# Side-chain replacements in a nanobody against phosphoribosylpyrophosphate synthetase

The target is phosphoribosylpyrophosphate synthetase from Bacteroidota.

Target sequence: MEKTNMDSLVTVLAAVEKLGFQSQFEVNGKNLVSLKTDQHFLSTEVKIAHYYRFEGESSPDDSSIMYAIECNTGEKGTLIDGYGPSANLETANFITTVNSIKK

Starting nanobody, numbered sequentially along the chain: EVQLVESGGGLVQPGGSLTLSCAASGFIFSEALMAWYRQAPGKKRELVAGIDSDGNIKYMDSVKGRFTISRDNAKNSVYLQMNSLRAEDTAVYYCAAIGKSLSDPSNYRYYWGQGTLVTVSS

Modelled complex:
Amino acid sequence: MEKTNMDSLVTVLAAVEKLGFQSQFEVNGKNLVSLKTDQHFLSTEVKIAHYYRFEGESSPDDSSIMYAIECNTGEKGTLIDGYGPSANLETANFITTVNSIKK
Amino acid sequence: EVQLVESGGGLVQPGGSLTLSCAASGFIFSEALMAWYRQAPGKKRELVAGIDSDGNIKYMDSVKGRFTISRDNAKNSVYLQMNSLRAEDTAVYYCAAIGKSLSDPSNYRYYWGQGTLVTVSS
């Protein structure tokens, strides 16, 4: 599911917006939280439709990743995190849990 | 604490020009993607223009050729020059960032300003 993206972050952001991924998400504890609706989702209630990795300009430690996420309610949006050494622990754990769930 | 403060909104005639400014603090500005979004009455908030840390730029199709996004990393500021304004450009314009917080550098997320109103009317 992971892929290295050659397009810039801004190009990918514009593209996923056109695909309807317009909500902004963050991870709080073990839940995904919509900044648009304030709704909380468990890892069993979402799927990662796409993900995009972006290389940092100065070093790999500046890399980032964008997840295009679809919730079981039909809400679509993006979750942004650092990648590799820069990854947020709660966010990485949430994503790992989503990926480990057989669907 | 992250802050994005927009300025430069106002009332303008069709065909006129405005420059929006966004002063930013509390995050690593030089590494952030900066963007302008807008929300017209009764419409969804939409991406207008974005500029990343490498200087790559994207515009929505309806503003391409009329709007110019730029950034000044020395002033922690992003700008939107809006020319040839039309009635359909009327909206609240939001400054947004995707970046790392200074208080928690692993916190790589969206940040939003409060918005500035642009009204294009004769």
């Amino acid at each position: 599911m992971e892929k290295t993206n050659m397009d810039s972050l801004v190009t990918v952001l514009a593209a996923v917006e056109k695909l309807g991924f317009q909500s902004q998400f963050e991870v709080n504890g073990k839940n995904l939280v919509s900044l648009k609706t304030d709704q909380h989702f468990l890892s069993t209630e979402v799927k990662i439709a796409h993900y995009y990795r972006f290389e940092g300009e100065s070093s790999p430690d500046d890399s980032s990743i964008m997840y295009a996420i679809e919730c079981n309610t039909g809400e679509k949006g993006t979750l942004i995190d650092g990648y590799g050494p820069s990854a947020n622990l709660e966010t990485a754990n949430f994503i790992t849990t989503v990926n480990s769930i057989k669907k | 604490e992250v802050q994005l403060v927009e300025s430069g909104g106002g009332l303008v005639q069709p065909g006129g020009s405005l420059t929006l400014s966004c002063a930013a603090s509390g995050f690593i500005f030089s590494e952030a993607l900066m963007a302008w979004y807008r929300q017209a009455p009764g419409k969804k908030r939409e991406l207008v223009a974005g500029i990343d840390s490498d200087g790559n730029i994207k515009y929505m199709d309806s503003v391409k050729g009329r709007f110019t996004i730029s950034r000044d990393n020395a002033k922690n500021s992003v700008y939107l020059q809006m020319n040839s304004l039309r009635a359909e450009d009327t909206a609240v314009y939001y400054c947004a960032a995707i970046g790392k917080s200074l208080s928690d550098p692993s916190n790589y997320r969206y940040y939003w300003g409060q918005g500035t109103l642009v009204t294009v009317s004769s």

All structures and outcomes described here are computed predictions, untested by experiment.

## 1. Leu33 to Val, Tyr108 to Asn

In the starting binder, the first reference, Leu33 of CDR1 contacts the target's helical Leu9, Val10 and Leu13, while Tyr108 of CDR3 covers target Ser64, Ile80, Asp81 and Gly82. After both replacements, the binder is predicted to hold on about as tightly as the reference, which is retained. Val33 keeps only Leu9, and Asn108 only Asp81. New contacts from binder Met60 to target Ala14, Glu17 and Lys18 may compensate.

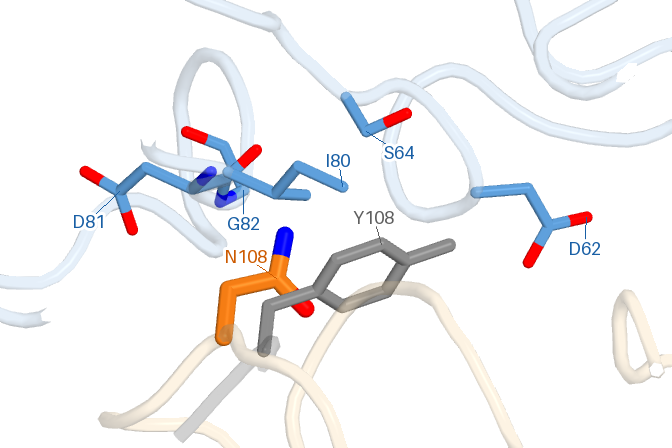
Tyr108 to Asn, with the old side chain gray, the new one orange, and target Ser64, Ile80, Asp81 and Gly82 blue. Dashes in these pictures mark polar contacts in a single prediction; the text counts only contacts that most of the models share.

## 2. Ile51 to Val, Asp52 to Leu, Arg109 to His

In CDR2, Ile51 grazes target Val10 and Asp52 rests against it; in CDR3, Arg109 forms a salt bridge with target Glu26. The variant is modelled as a far worse binder, with no reliable placement. Histidine, shorter and mostly uncharged, probably cannot sustain the bridge, although its effect is not isolated.

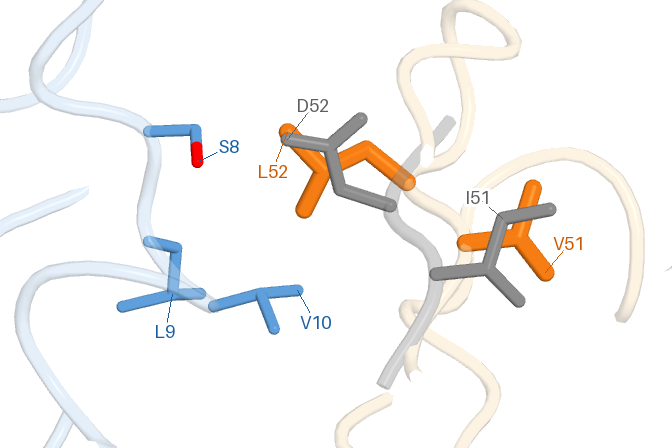
Asp52 to Leu and Ile51 to Val beside target Ser8, Leu9 and Val10.

## 3. Gly50 to Ile, Ser106 to Lys

Binder Gly50 makes marginal contact with target Val10, as does binder Ser106 with target Ser86 and Asn88. On this prediction, the replacements would make binding much weaker. No dependable complex emerges, so crowding by the larger side chains is only a possibility.

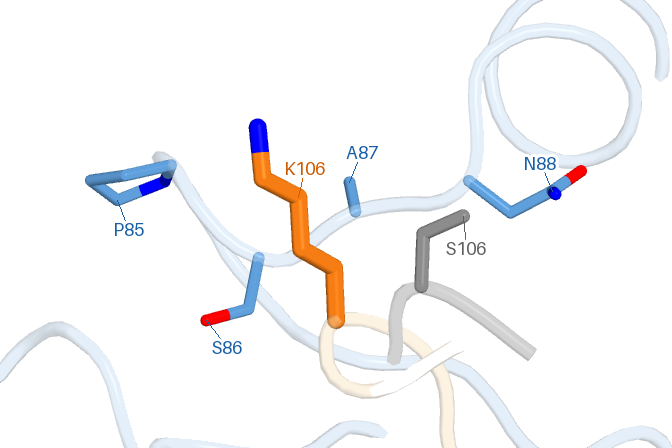
Ser106 to Lys, overlaid on the reference pose, near target Ser86 and Asn88.

## 4. Lys58 to Leu

Lys58 of CDR2 lies against target Val10 and Thr11. With leucine, the binder is expected to hold on about as tightly as the reference, which stays unchanged. Leu58 also reaches target Ala14, and binder Tyr37 gains a hydrogen bond to target Glu17, but binder Asp52 and Lys100 lose contacts. The charge at position 58 appears dispensable.

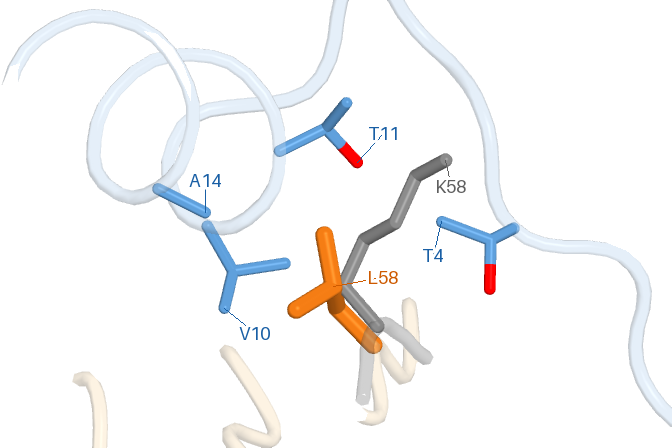
Lys58 to Leu beside target Val10, Thr11 and Ala14.

## 5. Asn107 to Lys, Tyr108 to Trp

Binder Asn107 has no stable partner, while Tyr108 covers target Ser64 and the strand from Ile80 to Gly82. The variant is a better predicted binder and becomes the reference.

Lys107 forms a salt bridge with target Glu90, contacts Asn88 and hydrogen-bonds to the Val27 backbone. Trp108 retains target Ser64, Ile80 and Asp81, while binder Lys100 loses its bridge to target Asp62. Lysine's reach and charge plausibly help, but the two replacements are not separated.

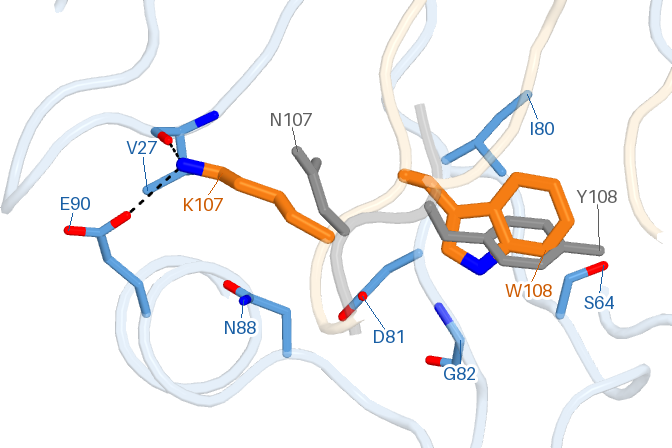
Tyr108 to Trp and Asn107 to Lys among target Val27, Ile80, Asn88 and Glu90.

## 6. Ile98 to Leu, Ser106 to Met, Tyr110 to Val

In CDR3, Ile98 touches target Ile80, and the Ser106 backbone hydrogen-bonds to target Asn88. Tyr110 contacts target Gln24, Leu35 and Ile80 and hydrogen-bonds to Thr78. The replacements are predicted to weaken binding greatly, leaving the binder's position unresolved. Disturbing two neighbours of Ile80 at once may contribute.

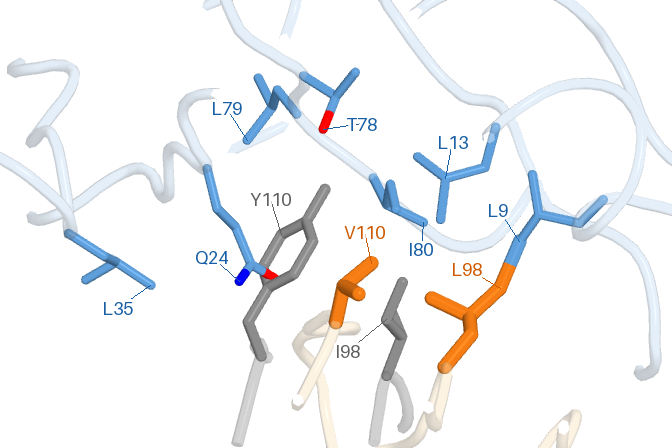
Tyr110 to Val and Ile98 to Leu near target Gln24, Leu35, Thr78 and Ile80.

## 7. Glu31 to Ser, Lys100 to Arg

Neither binder residue engages the target consistently in the reference. After both replacements, the modelled grip is about as tight as before, and neither is kept. Arg100 forms a salt bridge with target Asp62, which apparently adds little.

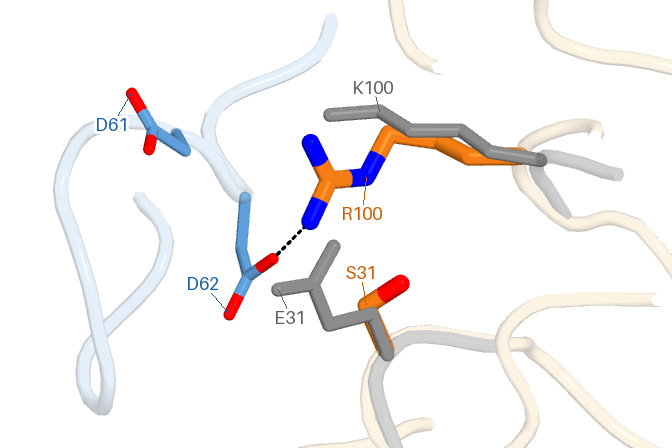
Lys100 to Arg and Glu31 to Ser near target Asp61 and Asp62.

## 8. Lys107 to Asn, Tyr110 to Phe

Binder Lys107 engages target Val27, Asn88 and Glu90, and Tyr110 supplements its packing with hydrogen bonds to target Thr78. The variant is computed to be a far worse binder and cannot be placed reliably. Removing both the charge and the hydroxyl may deprive CDR3 of two polar anchors.

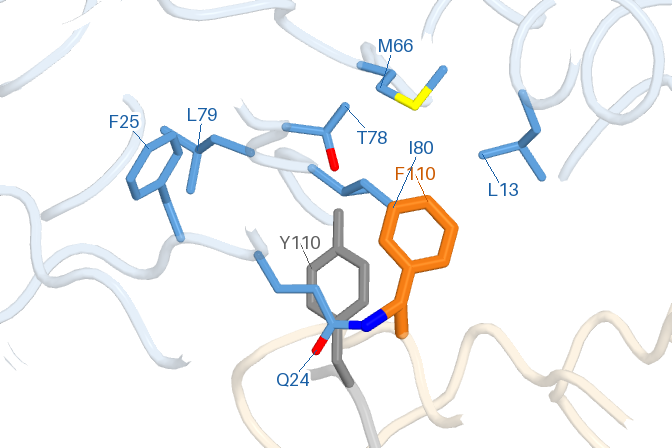
Tyr110 to Phe beside target Gln24, Thr78 and Ile80.

## 9. Asn56 to Thr, Lys58 to Leu, Tyr110 to Asn

Binder Asn56 touches target Ser8, and Lys58 now meets target Val10, Thr11 and Ala14. Tyr110 sits among target Gln24, Leu35, Thr78 and Ile80. On this prediction, the replacements would strengthen binding, and all three are carried forward.

Thr56 and Leu58 keep the same partners. Asn110 gives up Thr78 and Ile80, but its backbone hydrogen-bonds to target Glu26, and binder Asp52 gains hydrogen bonds to the backbone of target Leu9 and Val10. Both loops may seat better, though no single replacement can be credited.

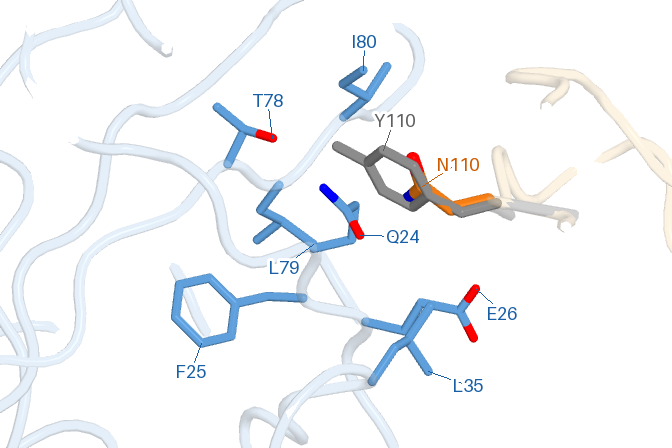
Tyr110 to Asn among target Gln24, Glu26, Leu35 and Thr78.

## 10. Ser53 to Pro, Ile98 to Leu, Arg109 to Tyr

Binder Ser53 brushes target Glu57, Ile98 contacts target Ile80, and Arg109 pairs with target Glu26. The altered binder is predicted to hold on far more loosely than the reference, with no well-defined complex. Loss of the charge pair, altered packing and a proline constraint on CDR2 are all possible causes.

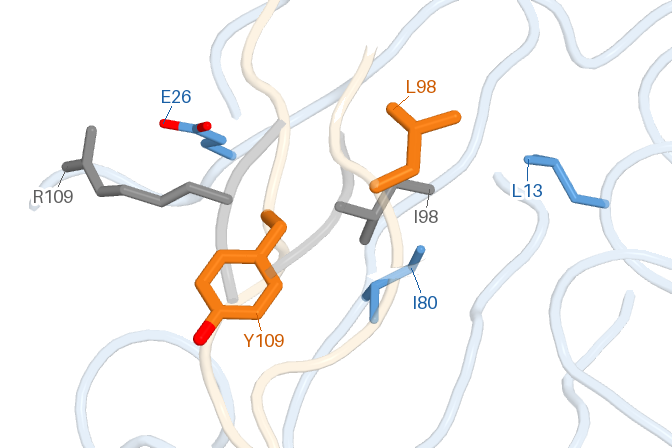
Ile98 to Leu and Arg109 to Tyr, overlaid on the reference pose, near target Leu13, Glu26 and Ile80.

## 11. Leu33 to Ile, Ser53 to Lys, Ile98 to Val

Binder Leu33 meets target Leu9 and Val10, Ser53 skims target Glu57, and Ile98 rests on target Ile80. The variant is a far worse predicted binder, of uncertain orientation. The hydrophobic contacts may demand precise shapes, although the added lysine could also be responsible.

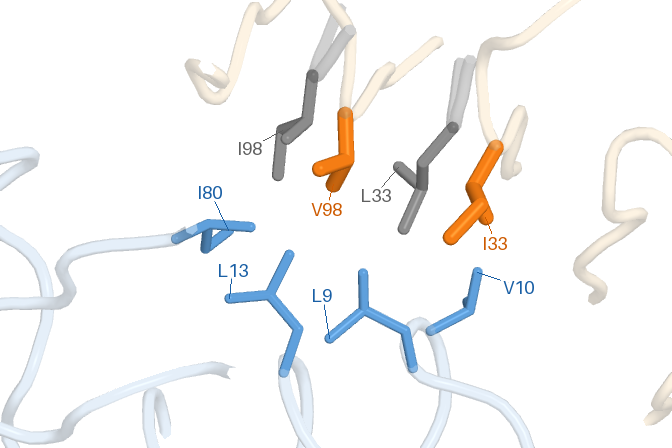
Leu33 to Ile and Ile98 to Val beside target Leu9, Val10, Leu13 and Ile80.

## 12. Leu58 to Tyr

Binder Leu58 lies along the target helix at Val10, Thr11 and Ala14. Tyrosine is predicted to make binding stronger and enters the reference. It touches only Val10 and Ala14, so the contacts alone do not explain the gain; its broad ring may cover these small nonpolar side chains better.

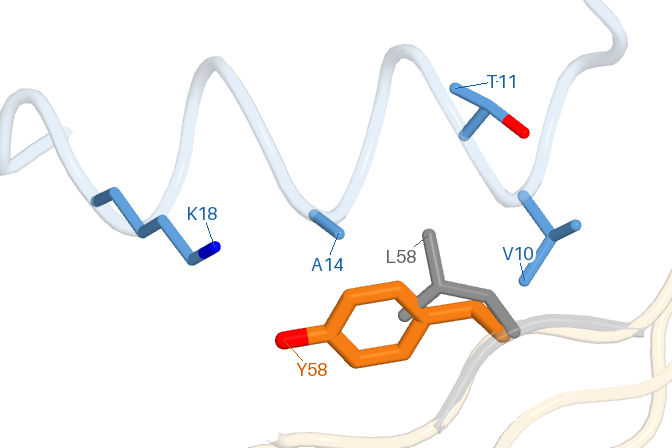
Leu58 to Tyr beside target Val10, Thr11, Ala14 and Lys18.

## 13. Lys107 to Gln, Trp108 to His

Binder Lys107 engages target Val27, Asn88 and Glu90, while Trp108 covers target Ser64, Ile80 and Asp81. After the replacements, the binder is expected to hold on far more loosely. Gln107 keeps Asn88 and hydrogen-bonds to target Thr91, but loses Val27 and the Glu90 bridge; His108 loses Ser64. The new bond apparently cannot offset the lost charge and smaller ring.

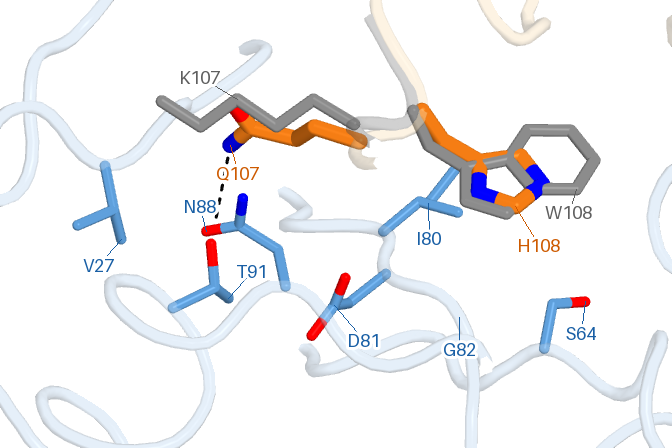
Trp108 to His and Lys107 to Gln among target Ser64, Ile80, Asn88 and Thr91.

## 14. Asn110 to Leu

Binder Asn110 contacts target Gln24 and Leu35, and its backbone bonds to Glu26. The variant is modelled as a far worse binder. Leu110 retains only Gln24, and neighbouring Arg109 loses its packing against Glu26. Since leucine has the same backbone groups, its side chain probably shifts the loop against this strand.

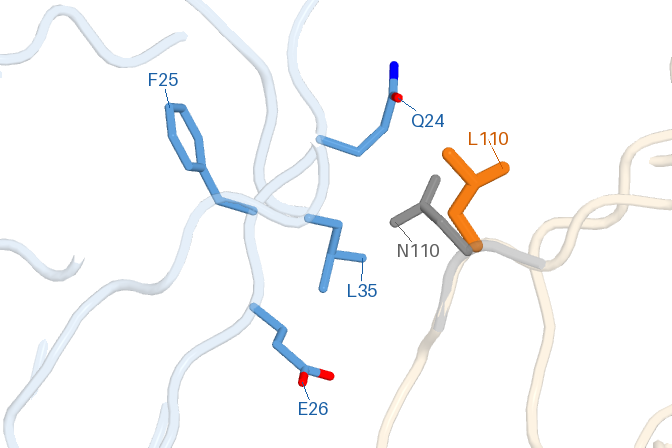
Asn110 to Leu beside target Gln24, Glu26 and Leu35.

## 15. Leu33 to Arg, Asp52 to Met, Trp108 to Val

Binder Leu33 contacts target Leu9 and Val10, Asp52 bonds to their backbone, and Trp108 spans target Ser64, Ile80 and Asp81. On this prediction, binding would be much weaker.

The binder shifts, and Arg33 forms a salt bridge with target Glu57 and hydrogen bonds with Asp62 and Ser64. However, Met52 lacks the backbone bonds, Val108 loses Ser64, and binder Tyr37 leaves target Glu17. The new polar contacts seem a poor exchange for the original fit.

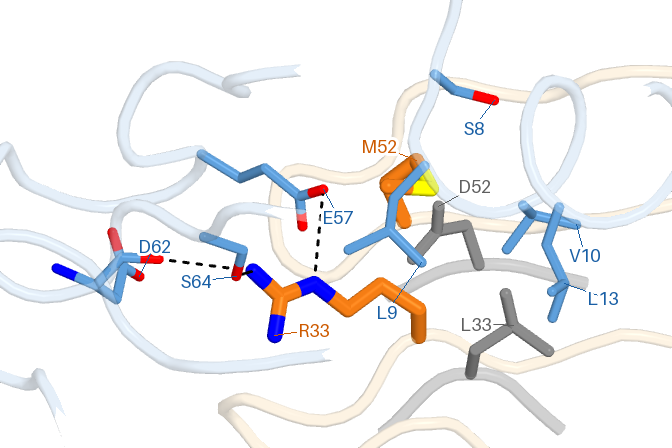
Leu33 to Arg and Asp52 to Met among target Val10, Glu57, Asp62 and Ser64.

## 16. Gly50 to Thr, Asp52 to Ser, Tyr58 to Gly

All three binder residues border target Val10: Gly50 lightly, Asp52 with hydrogen bonding, and Tyr58 while also covering target Ala14. The predicted hold is far looser than that of the reference, and no trustworthy arrangement results. Shortening Asp52 and removing the ring probably undermine the attachment of CDR2, and added bulk at position 50 may contribute.

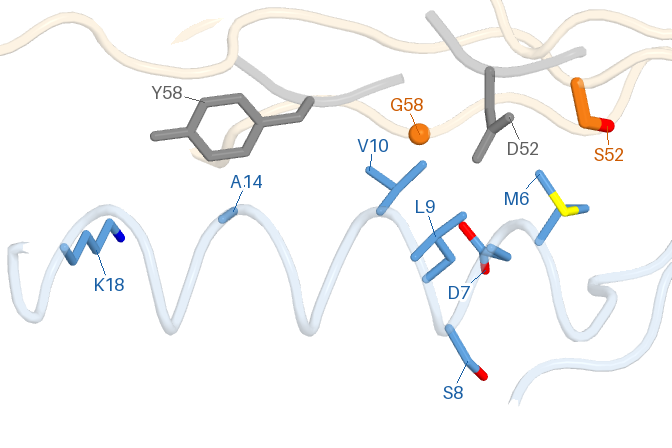
Asp52 to Ser and Tyr58 to Gly near target Leu9, Val10 and Ala14.

## 17. Leu33 to Asn, Arg109 to Ala

Binder Leu33 touches target Leu9 and Val10, and Arg109 bridges to target Glu26. The variant is a worse predicted binder. Asn33 keeps only Leu9, and Ala109 has no lasting contact. Binder Ser106, Lys107 and Asn110 also lose their respective bonds to target Asn88, Glu90 and Glu26, suggesting a wider loosening of CDR3.

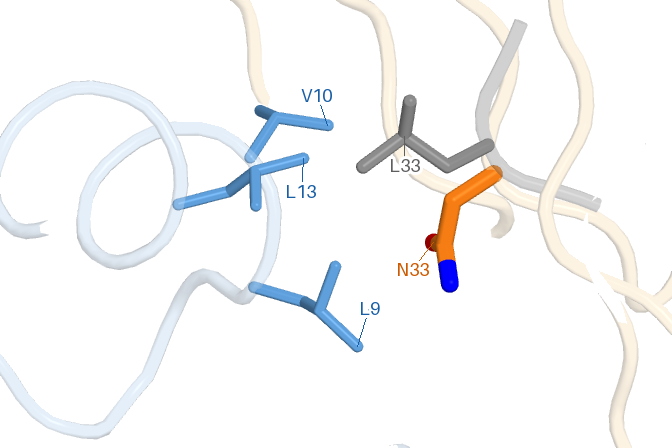
Leu33 to Asn beside target Leu9, Val10 and Leu13.

## What the predictions favor

The best design is variant 12, predicted to bind far better than the start. It carries Asn56 to Thr, Lys58 to Tyr, Asn107 to Lys, Tyr108 to Trp and Tyr110 to Asn.

Final sequence: EVQLVESGGGLVQPGGSLTLSCAASGFIFSEALMAWYRQAPGKKRELVAGIDSDGTIYYMDSVKGRFTISRDNAKNSVYLQMNSLRAEDTAVYYCAAIGKSLSDPSKWRNYWGQGTLVTVSS

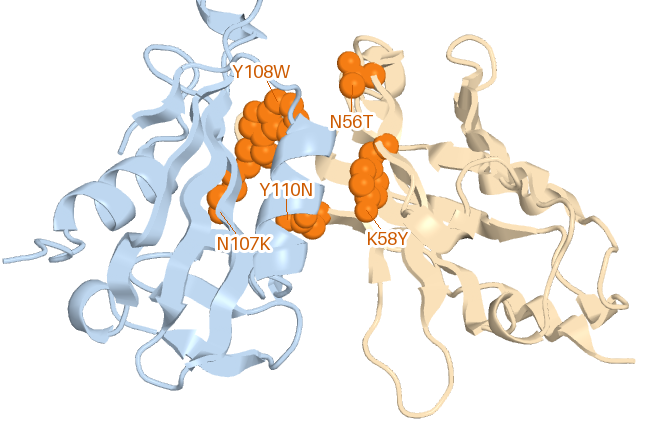
The final complex, with the target pale blue, the binder pale orange and side chains that differ from the start as orange spheres.

Along the target helix from Leu9 to Glu17, the predictions favor nonpolar cover from binder Leu33 and Leu47, tyrosine at position 58, and hydrogen bonds from Asp52 and Tyr37. In CDR3, they favor Ile98 and a large aromatic at 108 against target Ile80, positive charges at 107 and 109 facing target Glu90 and Glu26, and a compact, polar asparagine at 110 beside target Gln24.

Single replacements support tyrosine over leucine at 58 and argue strongly against leucine at 110. The other cautions rest on combined replacements: the predictions disfavor enlarging Gly50, replacing Asp52 or Ile98, and removing the charge at 107 or 109.